The target is thioredoxin from Bacillales: MAIVHVTDQTFETEVEKQEGTVLVDFWATWCGPCKMLSPVLDDFESEFGDQLKVAKINVDDNLQTTGNFAVMGVPTLILFQDGVAIDQVSGYRSKDQIKAWIDSQTK

The starting binder is a nanobody (VHH), numbered sequentially along its chain: EVQLVESGGGLVQPGGSLRLSCAASGRISGVTSMGWYRQAPGKGRELVAGIKSSGRIIGYADSVKGRFTISRDNAKNTLYLQMNSLRPEDTAVYYCAFLAHEELDDYYKLKLYWGQGTLVTVSS

This is the structural model for those sequences.
């Protein structure tokens, strides 16, 4: 599986209409911590992508979705379960921190 | 608190035009994107058009593409929406919004500034 780059036009199909777990990264090109998180998410997806879907969405280019979820900072990870947002965290996280957080919300 | 103020709404016949304006009451640093949204009675707030602070257009909702044009005036820090060929389904309260950011330690705080809205009614 690969990380899915979603937009306002594809967010419903790729996230809200998906069964199972979807991790969504809200990011921006000017955001240094977002750049640090990107390779962490690549590594996370390479290891756990068969258990959950990883998606990314640029907040500057996708104002509808940014507004819908009232994203208060970047980077922000929002965890979706069966199409419903169940928790979120902001700021840089390591792979182990992300895994522990997701496990706490789904297991 | 800095506020956004919309103007230019009103009653117009089908096929008519309106030009909406949005101005900030003061300076907002860190603005990266701006947009026009609308909300019809009983519906959610829909993004109509977006533009980056650089002037690059992000896009338009399919329902208004070819009829509406978003633009900005860098010198006056004003956002515009030119609405042509208006239809009854365009009736809504139109809101402008500015997305701004502030750098903090290990992340960026986002703030979406909203205007109070201006009513557009398209009716014969």
């Amino acid at each position: 599986m690969a990380i899915v780059h979603v937009t306002d036009q594809t967010f419903e199909t790729e996230v809200e209409k998906q069964e199972g777990t979807v991790l969504v990264d809200f990011w921006a090109t000017w955001c240094g911590p977002c750049k640090m998180l990107s390779p962490v998410l690549d590594d996370f997806e390479s290891e756990f992508g068969d258990q959950l879907k990883v998606a990314k969405i640029n907040v500057d280019d996708n104002l509808q979705t940014t507004g819908n979820f009232a994203v208060m900072g970047v980077p922000t990870l929002i965890l979706f379960q069966d199409g419903v947002a169940i928790d979120q965290v902001s700021g840089y996280r390591s792979k182990d921190q992300i895994k522990a957080w997701i496990d706490s919300q789904t297991k | 608190e800095v506020q956004l103020v919309e103007s230019g709404g009103g009653l117009v016949q089908p096929g008519g035009s309106l030009r909406l304006s949005c101005a900030a009451s003061g300076r907002i640093s860190g603005v990266t994107s701006m947009g026009w949204y609308r909300q019809a009675p009983g519906k959610g707030r829909e993004l109509v058009a977006g533009i980056k602070s650089s002037g690059r257009i992000i896009g338009y909702a399919d329902s208004v593409k070819g009829r509406f044009t978003i633009s900005r005036d860098n010198a006056k820090n004003t956002l515009y929406l030119q609405m042509n060929s208006l239809r009854p389904e365009d009736t809504a309260v139109y809101y402008c919004a500015f997305l701004a950011h502030e750098e903090l330690d290990d992340y960026y705080k986002l703030k979406l500034y909203w205007g109070q809205g201006t009513l557009v009614t398209v009716s014969s």

All structures and effects on binding described here are computed, not measured in an experiment.

## Variant 1: Gly50→Ser

The predicted effect of Gly50→Ser on affinity is neutral. This framework position in the binder only grazes target Leu63, whether it holds glycine or serine. There seems to be room for a small side chain, but the hydroxyl finds no partner on the target. The starting design remains the parent, the design on which the next change is made.

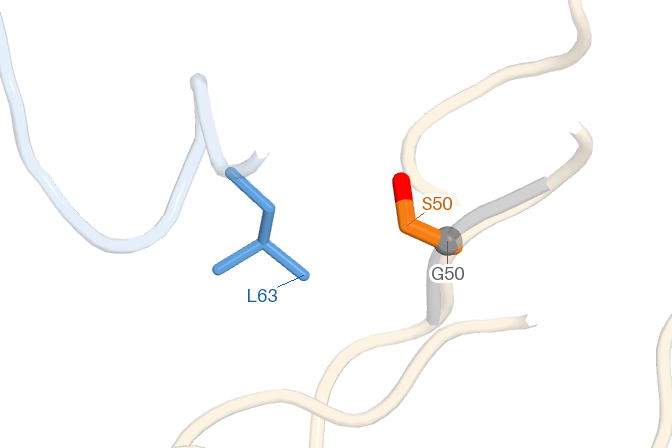
Gly50→Ser beside target Leu63, with the old residue in gray, the new one in orange and the target in blue. Dashes in these pictures mark polar contacts in a single prediction; the text counts only contacts that most of the models share.

## Variant 2: Leu110→Tyr

Predicted binding worsens with Leu110→Tyr. In the parent, this CDR3 leucine nestles against target Trp30, Val59, Val71, Met72, Gly73 and Val74, while its backbone hydrogen-bonds to that of Met72. The tyrosine variant cannot be placed reliably, so its contacts are unknown. A longer, rigid side chain with a polar tip may fit this largely hydrophobic site poorly.

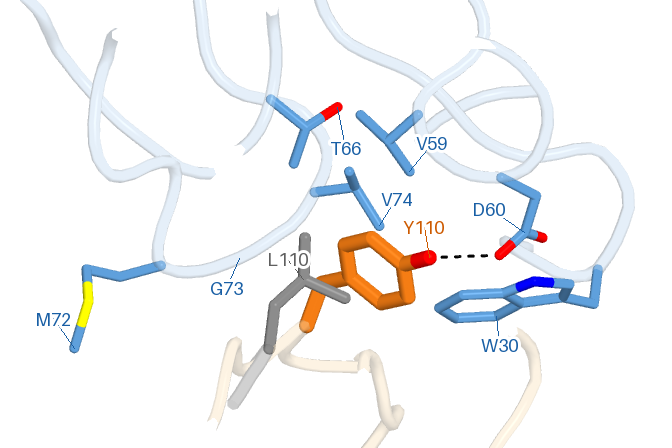
Leu110→Tyr among target Trp30, Val59, Met72 and Val74.

## Variant 3: Leu110→Trp

With Leu110→Trp applied, binding is expected to weaken. Again, no trustworthy model of the complex emerges. Tryptophan offers plenty of nonpolar surface, so the two aromatic results together suggest that size and shape matter here as well as hydrophobicity. The parent keeps Leu110.

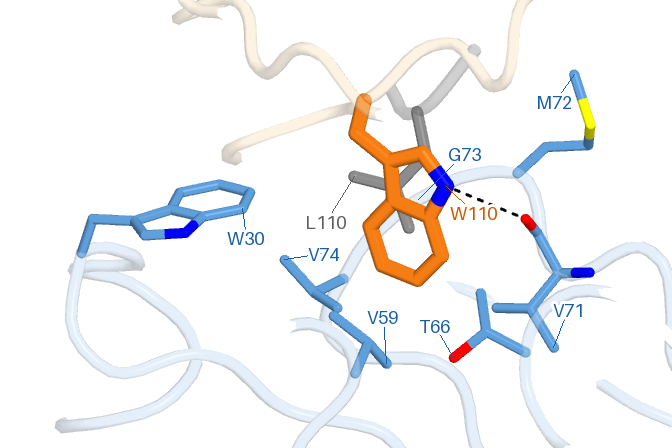
Leu110→Trp among target Trp30, Val59, Val71 and Met72.

## Variant 4: His101→Arg

His101→Arg is predicted to benefit binding relative to the parent. Both residues lie against target Trp30 from this CDR3 position. Elsewhere, binder Lys52 gains contact with target Asp60, while binder Tyr108 and Leu110 lose touch with target Pro33 and Val74, respectively.

Arginine's flat, charged guanidinium group often pairs well with an indole ring. That could be the advantage, although the contacts alone do not establish it. Arg101 is carried forward.

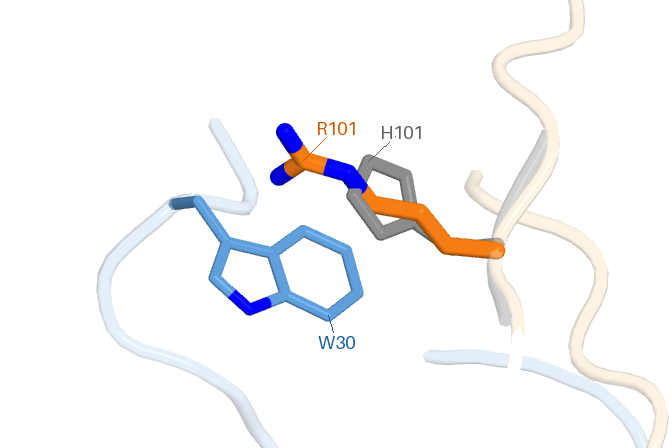
His101→Arg next to target Trp30.

## Variant 5: Tyr108→Arg

For Tyr108→Arg, the prediction is a large loss of affinity. The parent's CDR3 tyrosine rests on target Trp30 and Cys31 and makes a backbone-to-backbone hydrogen bond with target Val74. Arginine keeps all of this and even adds packing against Val74, though binder Lys52 loses its contact with target Asp60.

These contacts do not explain so large a drop. Possibly this nonpolar patch prefers an aromatic ring to a charge that must shed water to sit there. Tyr108 stays.

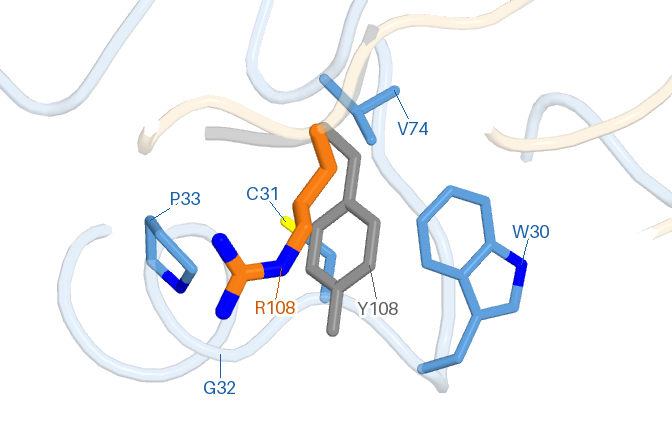
Tyr108→Arg with target Trp30, Cys31, Pro33 and Val74.

## Variant 6: Leu110→Val

Modelled binding declines with Leu110→Val. Valine preserves the backbone hydrogen bond to target Met72 and still touches Met72 and Gly73, but no longer reaches Trp30, Val59 or Val71. New contacts from binder Leu99 to target Asp60 and from binder Tyr108 to target Pro33 apparently do not compensate.

Since both shortening and enlarging this side chain fare worse, leucine looks well matched to the site, and it is retained.

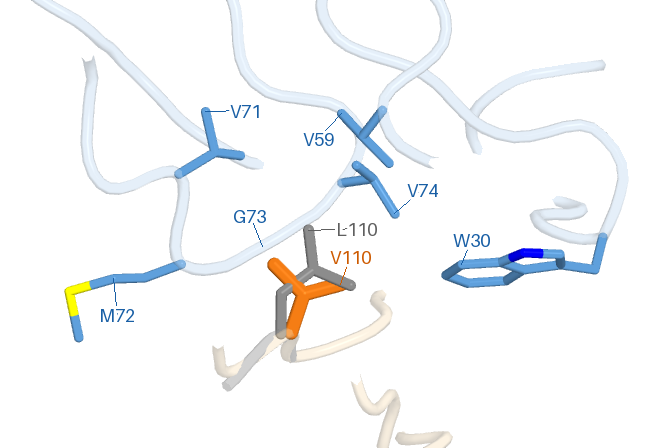
Leu110→Val with target Trp30, Val59, Val71, Met72 and Gly73.

## Variant 7: Ser33→Lys

With Ser33→Lys in place, binding is expected to be much weaker. In CDR1, the serine hydrogen-bonds to the backbone of target Asp60 and touches target Leu63. Lysine keeps that bond, lies along Asp60 and forms a salt bridge with target Asp61, but gives up Leu63.

Although CDR3 picks up some contacts, binder framework residue Leu47 loses its packing against target Leu63 and Gln64 and its backbone hydrogen bond to Gln64. The long side chain may shift how the nanobody sits, costing more than the salt bridge returns. The change is dropped.

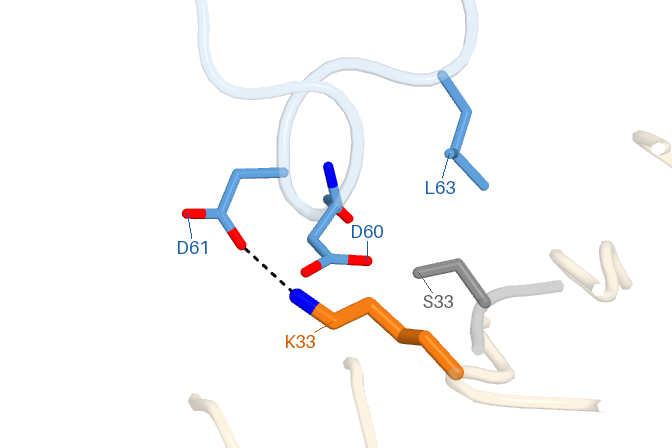
Ser33→Lys with target Asp60, Asp61 and Leu63.

## Variant 8: Ile58→Leu

Compared with the parent, Ile58→Leu is predicted to hurt binding. The CDR2 isoleucine touches target Asp61 and Leu63, whereas leucine reaches only Asp61. Binder Lys52 also loses contact with target Asp60, while binder Tyr108 regains target Pro33. The two isomers differ in where they branch, which points to shape as the cause. Ile58 remains.

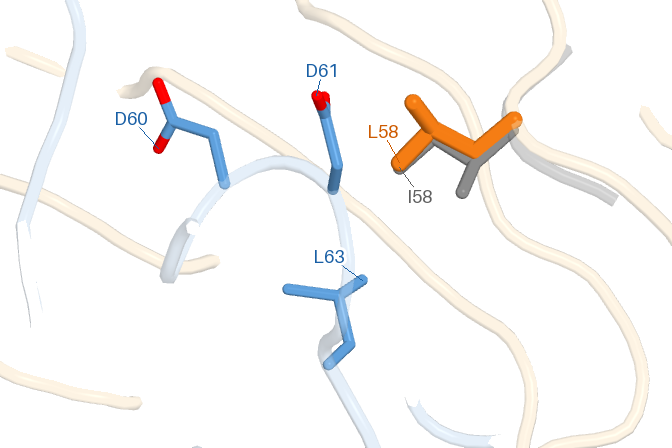
Ile58→Leu near target Asp60, Asp61 and Leu63.

## Variant 9: Met34→Ser/Leu99→Val/Arg101→Trp/Lys109→Tyr

The computed verdict on Met34→Ser/Leu99→Val/Arg101→Trp/Lys109→Tyr is sharply reduced affinity. In the parent's CDR3, Leu99 meets target Leu63, Arg101 meets target Trp30, and Lys109 just brushes target Met72 and Gly73. Met34, in CDR1, has only marginal contact with target Leu63.

The variant has no dependable bound structure. Shortening Leu99 could weaken packing, and replacing Met34, which usually points into a nanobody's core, could unsettle CDR1. No single change can be blamed, and none is kept.

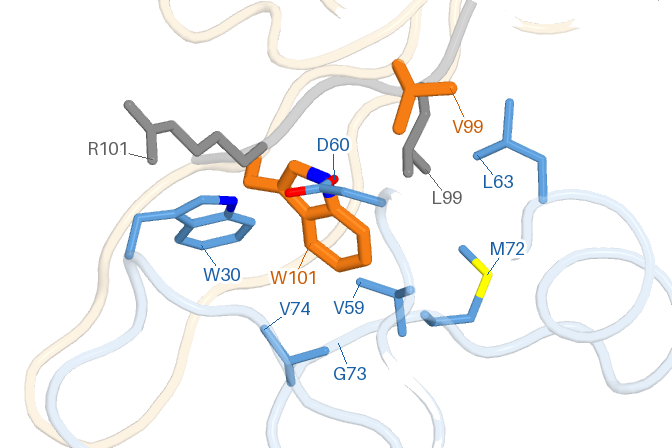
Arg101→Trp and Leu99→Val with target Trp30, Val59, Asp60 and Leu63.

## Variant 10: Val31→Ile/Ser33→Thr/Ala100→Gly/Arg101→His

Predicted binding falls steeply with Val31→Ile/Ser33→Thr/Ala100→Gly/Arg101→His. In the parent, Val31 in CDR1 and Ala100 in CDR3 make no consistent target contact, while Ser33 engages target Asp60 and Leu63, and Arg101 lies on target Trp30.

The new complex is too uncertain to read contacts from. Restoring histidine undoes an earlier gain, and extra bulk at position 33 or a more flexible CDR3 might add to the cost, but these effects cannot be separated. The parent is unchanged.

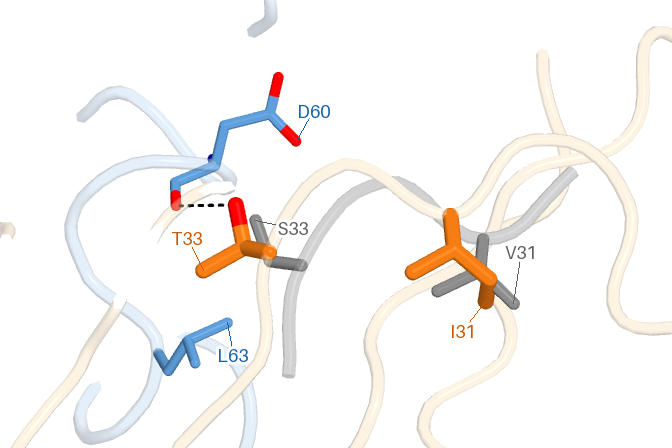
Ser33→Thr and Val31→Ile with target Asp60 and Leu63.

## Variant 11: Ser33→Ala

With Ser33→Ala applied, binding is expected to strengthen. Removing the hydroxyl sacrifices the hydrogen bond to the target Asp60 backbone, and the remaining methyl group sits against both Asp60 and Leu63. Next door, binder Thr32 gains a hydrogen bond to target Trp30, and both Thr32 and binder Leu99 now pack against Asp60.

Taken with the lysine result, this suggests that a very small side chain lets the surrounding residues settle onto the target, which can outweigh a hydrogen bond. Ala33 joins the parent.

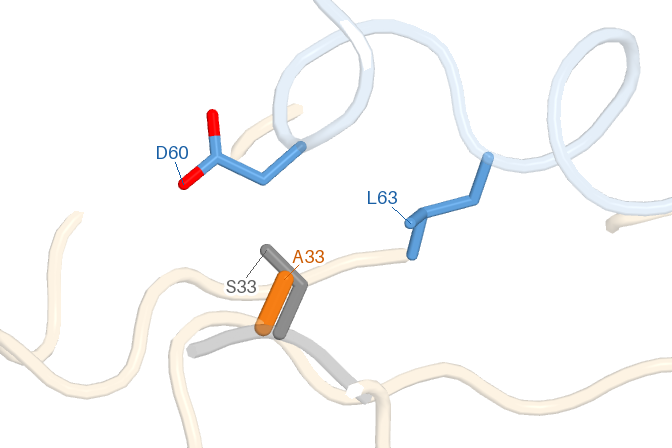
Ser33→Ala beside target Asp60 and Leu63.

## Variant 12: Ile58→Arg

Ile58→Arg is predicted to be detrimental to binding relative to the parent. Arginine forms a salt bridge with target Asp61 and a hydrogen bond to its backbone, but lacks isoleucine's contact with target Leu63. Binder Ala33 and Leu47 lose Leu63 as well.

Framework contacts also rearrange: binder Tyr37 gains a hydrogen bond to target Asp8, and binder Arg45 trades its backbone hydrogen bond to target Gln64 for packing. As with Lys33, a new charge pair with Asp61 seems to come at the expense of the neighboring fit. The change is discarded.

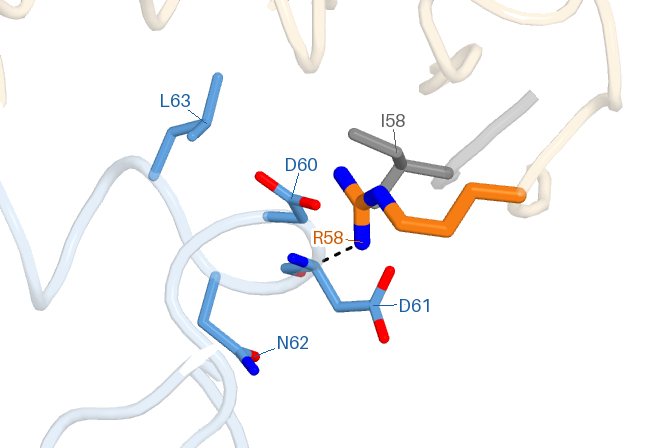
Ile58→Arg with target Asp60, Asp61, Asn62 and Leu63.

## Variant 13: Ile58→Thr

For Ile58→Thr, computed affinity is about unchanged. Threonine keeps contact with target Asp61 but not Leu63. Target Asp60 also loses its salt bridge with binder Lys52 and its contact with binder Leu99.

Losing Leu63 contact from position 58 therefore cannot by itself explain the leucine and arginine results. Threonine and isoleucine both branch at the beta carbon, and that shared shape may be what matters. With no gain, the parent keeps Ile58.

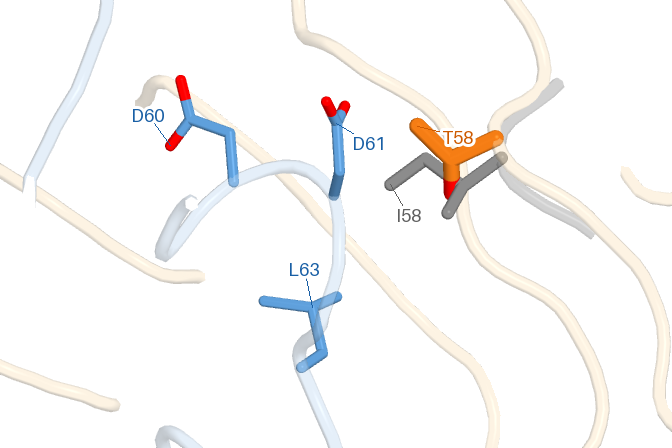
Ile58→Thr near target Asp60, Asp61 and Leu63.

## Variant 14: Tyr108→Asp

Modelled binding becomes far worse with Tyr108→Asp. Aspartate retains the backbone hydrogen bond with target Val74 and still touches Trp30, but loses Cys31 and Pro33. Nearby, binder Asp106 gains a backbone hydrogen bond with target Tyr92, and binder Tyr107 reaches target Gly91. In the binder's CDR1, however, Thr32 loses its hydrogen bond to target Trp30, and both Thr32 and Ala33 lose packing against target Asp60.

Charges of either sign fare badly at position 108, supporting the inference that this patch needs a broad, uncharged side chain. Tyrosine is kept.

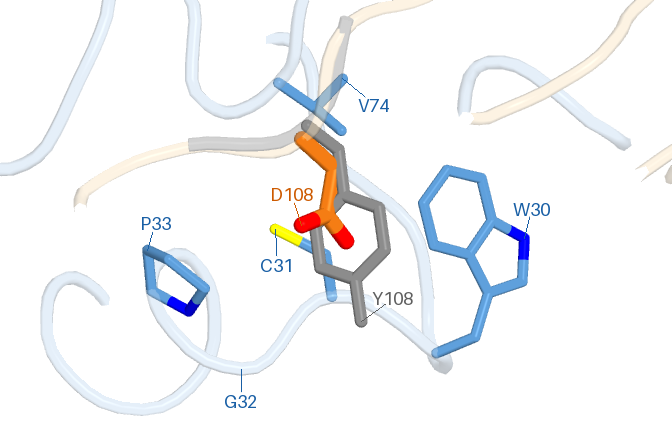
Tyr108→Asp with target Trp30, Cys31, Pro33 and Val74.

## Variant 15: Leu112→Phe

With Leu112→Phe in place, binding is expected to improve. The CDR3 leucine only skims target Gly67, whereas phenylalanine packs against both Thr66 and Gly67 in that helix. Glycine has no side chain and leaves a shallow surface that a flat ring can plausibly cover well. Phe112 is carried forward.

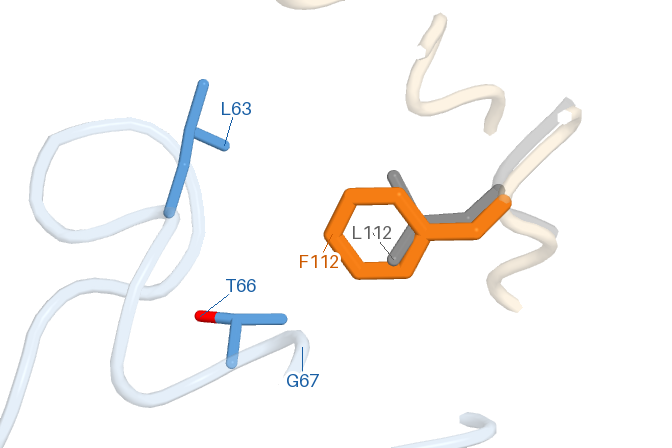
Leu112→Phe with target Leu63, Thr66 and Gly67.

## Variant 16: Ile58→Thr/Ala100→Ser/Asp106→Gly/Tyr108→Trp

Relative to the parent, Ile58→Thr/Ala100→Ser/Asp106→Gly/Tyr108→Trp is predicted to help binding. Binder Trp108 keeps tyrosine's contacts with target Trp30 and Cys31 and its backbone hydrogen bond with Val74, and adds packing against Val74. Binder Thr58 again touches target Asp61 without reaching Leu63. Both before and after, binder position 100 has no stable target contact, and position 106 only brushes target Pro33, Pro75, Gly91 and Tyr92.

The larger ring at 108 is an appealing explanation, but no variant isolates it, and the other CDR3 changes could act through loop shape. All four changes are kept.

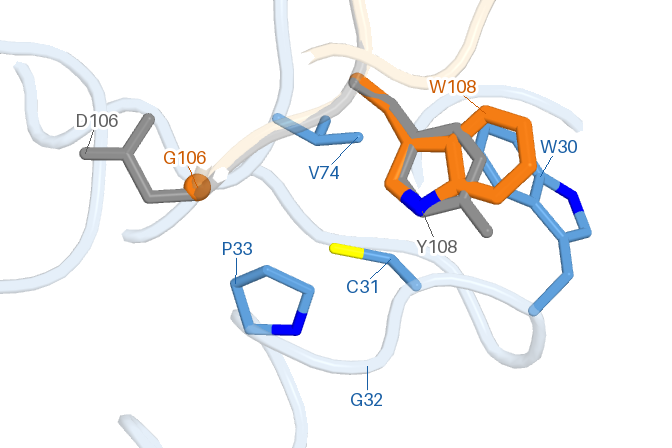
Tyr108→Trp and Asp106→Gly with target Trp30, Cys31, Pro33 and Val74.

## What the predictions favor

The best design is variant 16, which carries Ser33→Ala/Ile58→Thr/Ala100→Ser/His101→Arg/Asp106→Gly/Tyr108→Trp/Leu112→Phe. Its interface is modelled with confidence, and its predicted binding is far better than the starting design's.

Its sequence is: EVQLVESGGGLVQPGGSLRLSCAASGRISGVTAMGWYRQAPGKGRELVAGIKSSGRITGYADSVKGRFTISRDNAKNTLYLQMNSLRPEDTAVYYCAFLSREELDGYWKLKFYWGQGTLVTVSS

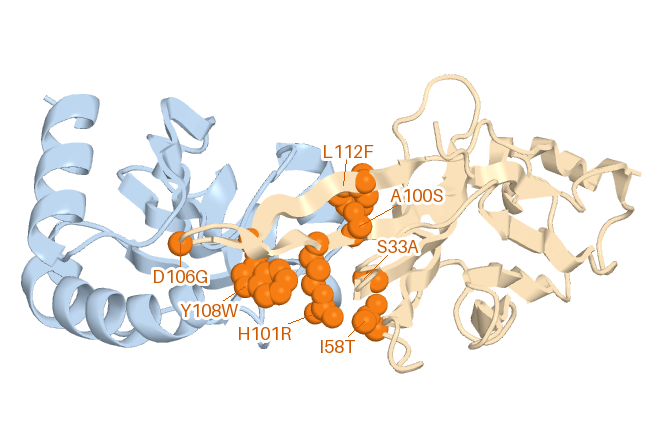
The final complex, with the target in pale blue, the binder in pale orange and the side chains that differ from the start as orange spheres.

Around target Trp30, the predictions favor a CDR3 that combines backbone hydrogen bonds to target Met72 and Val74 with well-fitted side chains. In the binder, that means leucine at 110, an aromatic ring at 108 and arginine over histidine at 101. Phenylalanine at 112 extends the packing onto target Leu63, Thr66 and Gly67.

Around target Asp60, Asp61 and Leu63, they favor a small alanine at binder position 33 and a beta-branched isoleucine or threonine at 58. In the final model, binder Lys52 and Arg56 supply the salt bridges, Thr32 hydrogen-bonds to target Trp30 and Asp60, and the binder's Tyr37, Arg45, Leu47 and Leu99 hold the helix around target Leu63 and Gln64.

The predictions argue against a charge at binder position 108, valine or a large aromatic at 110, and leucine at 58. They also disfavor long basic side chains at 33 or 58, where a new salt bridge comes with lost packing around target Leu63.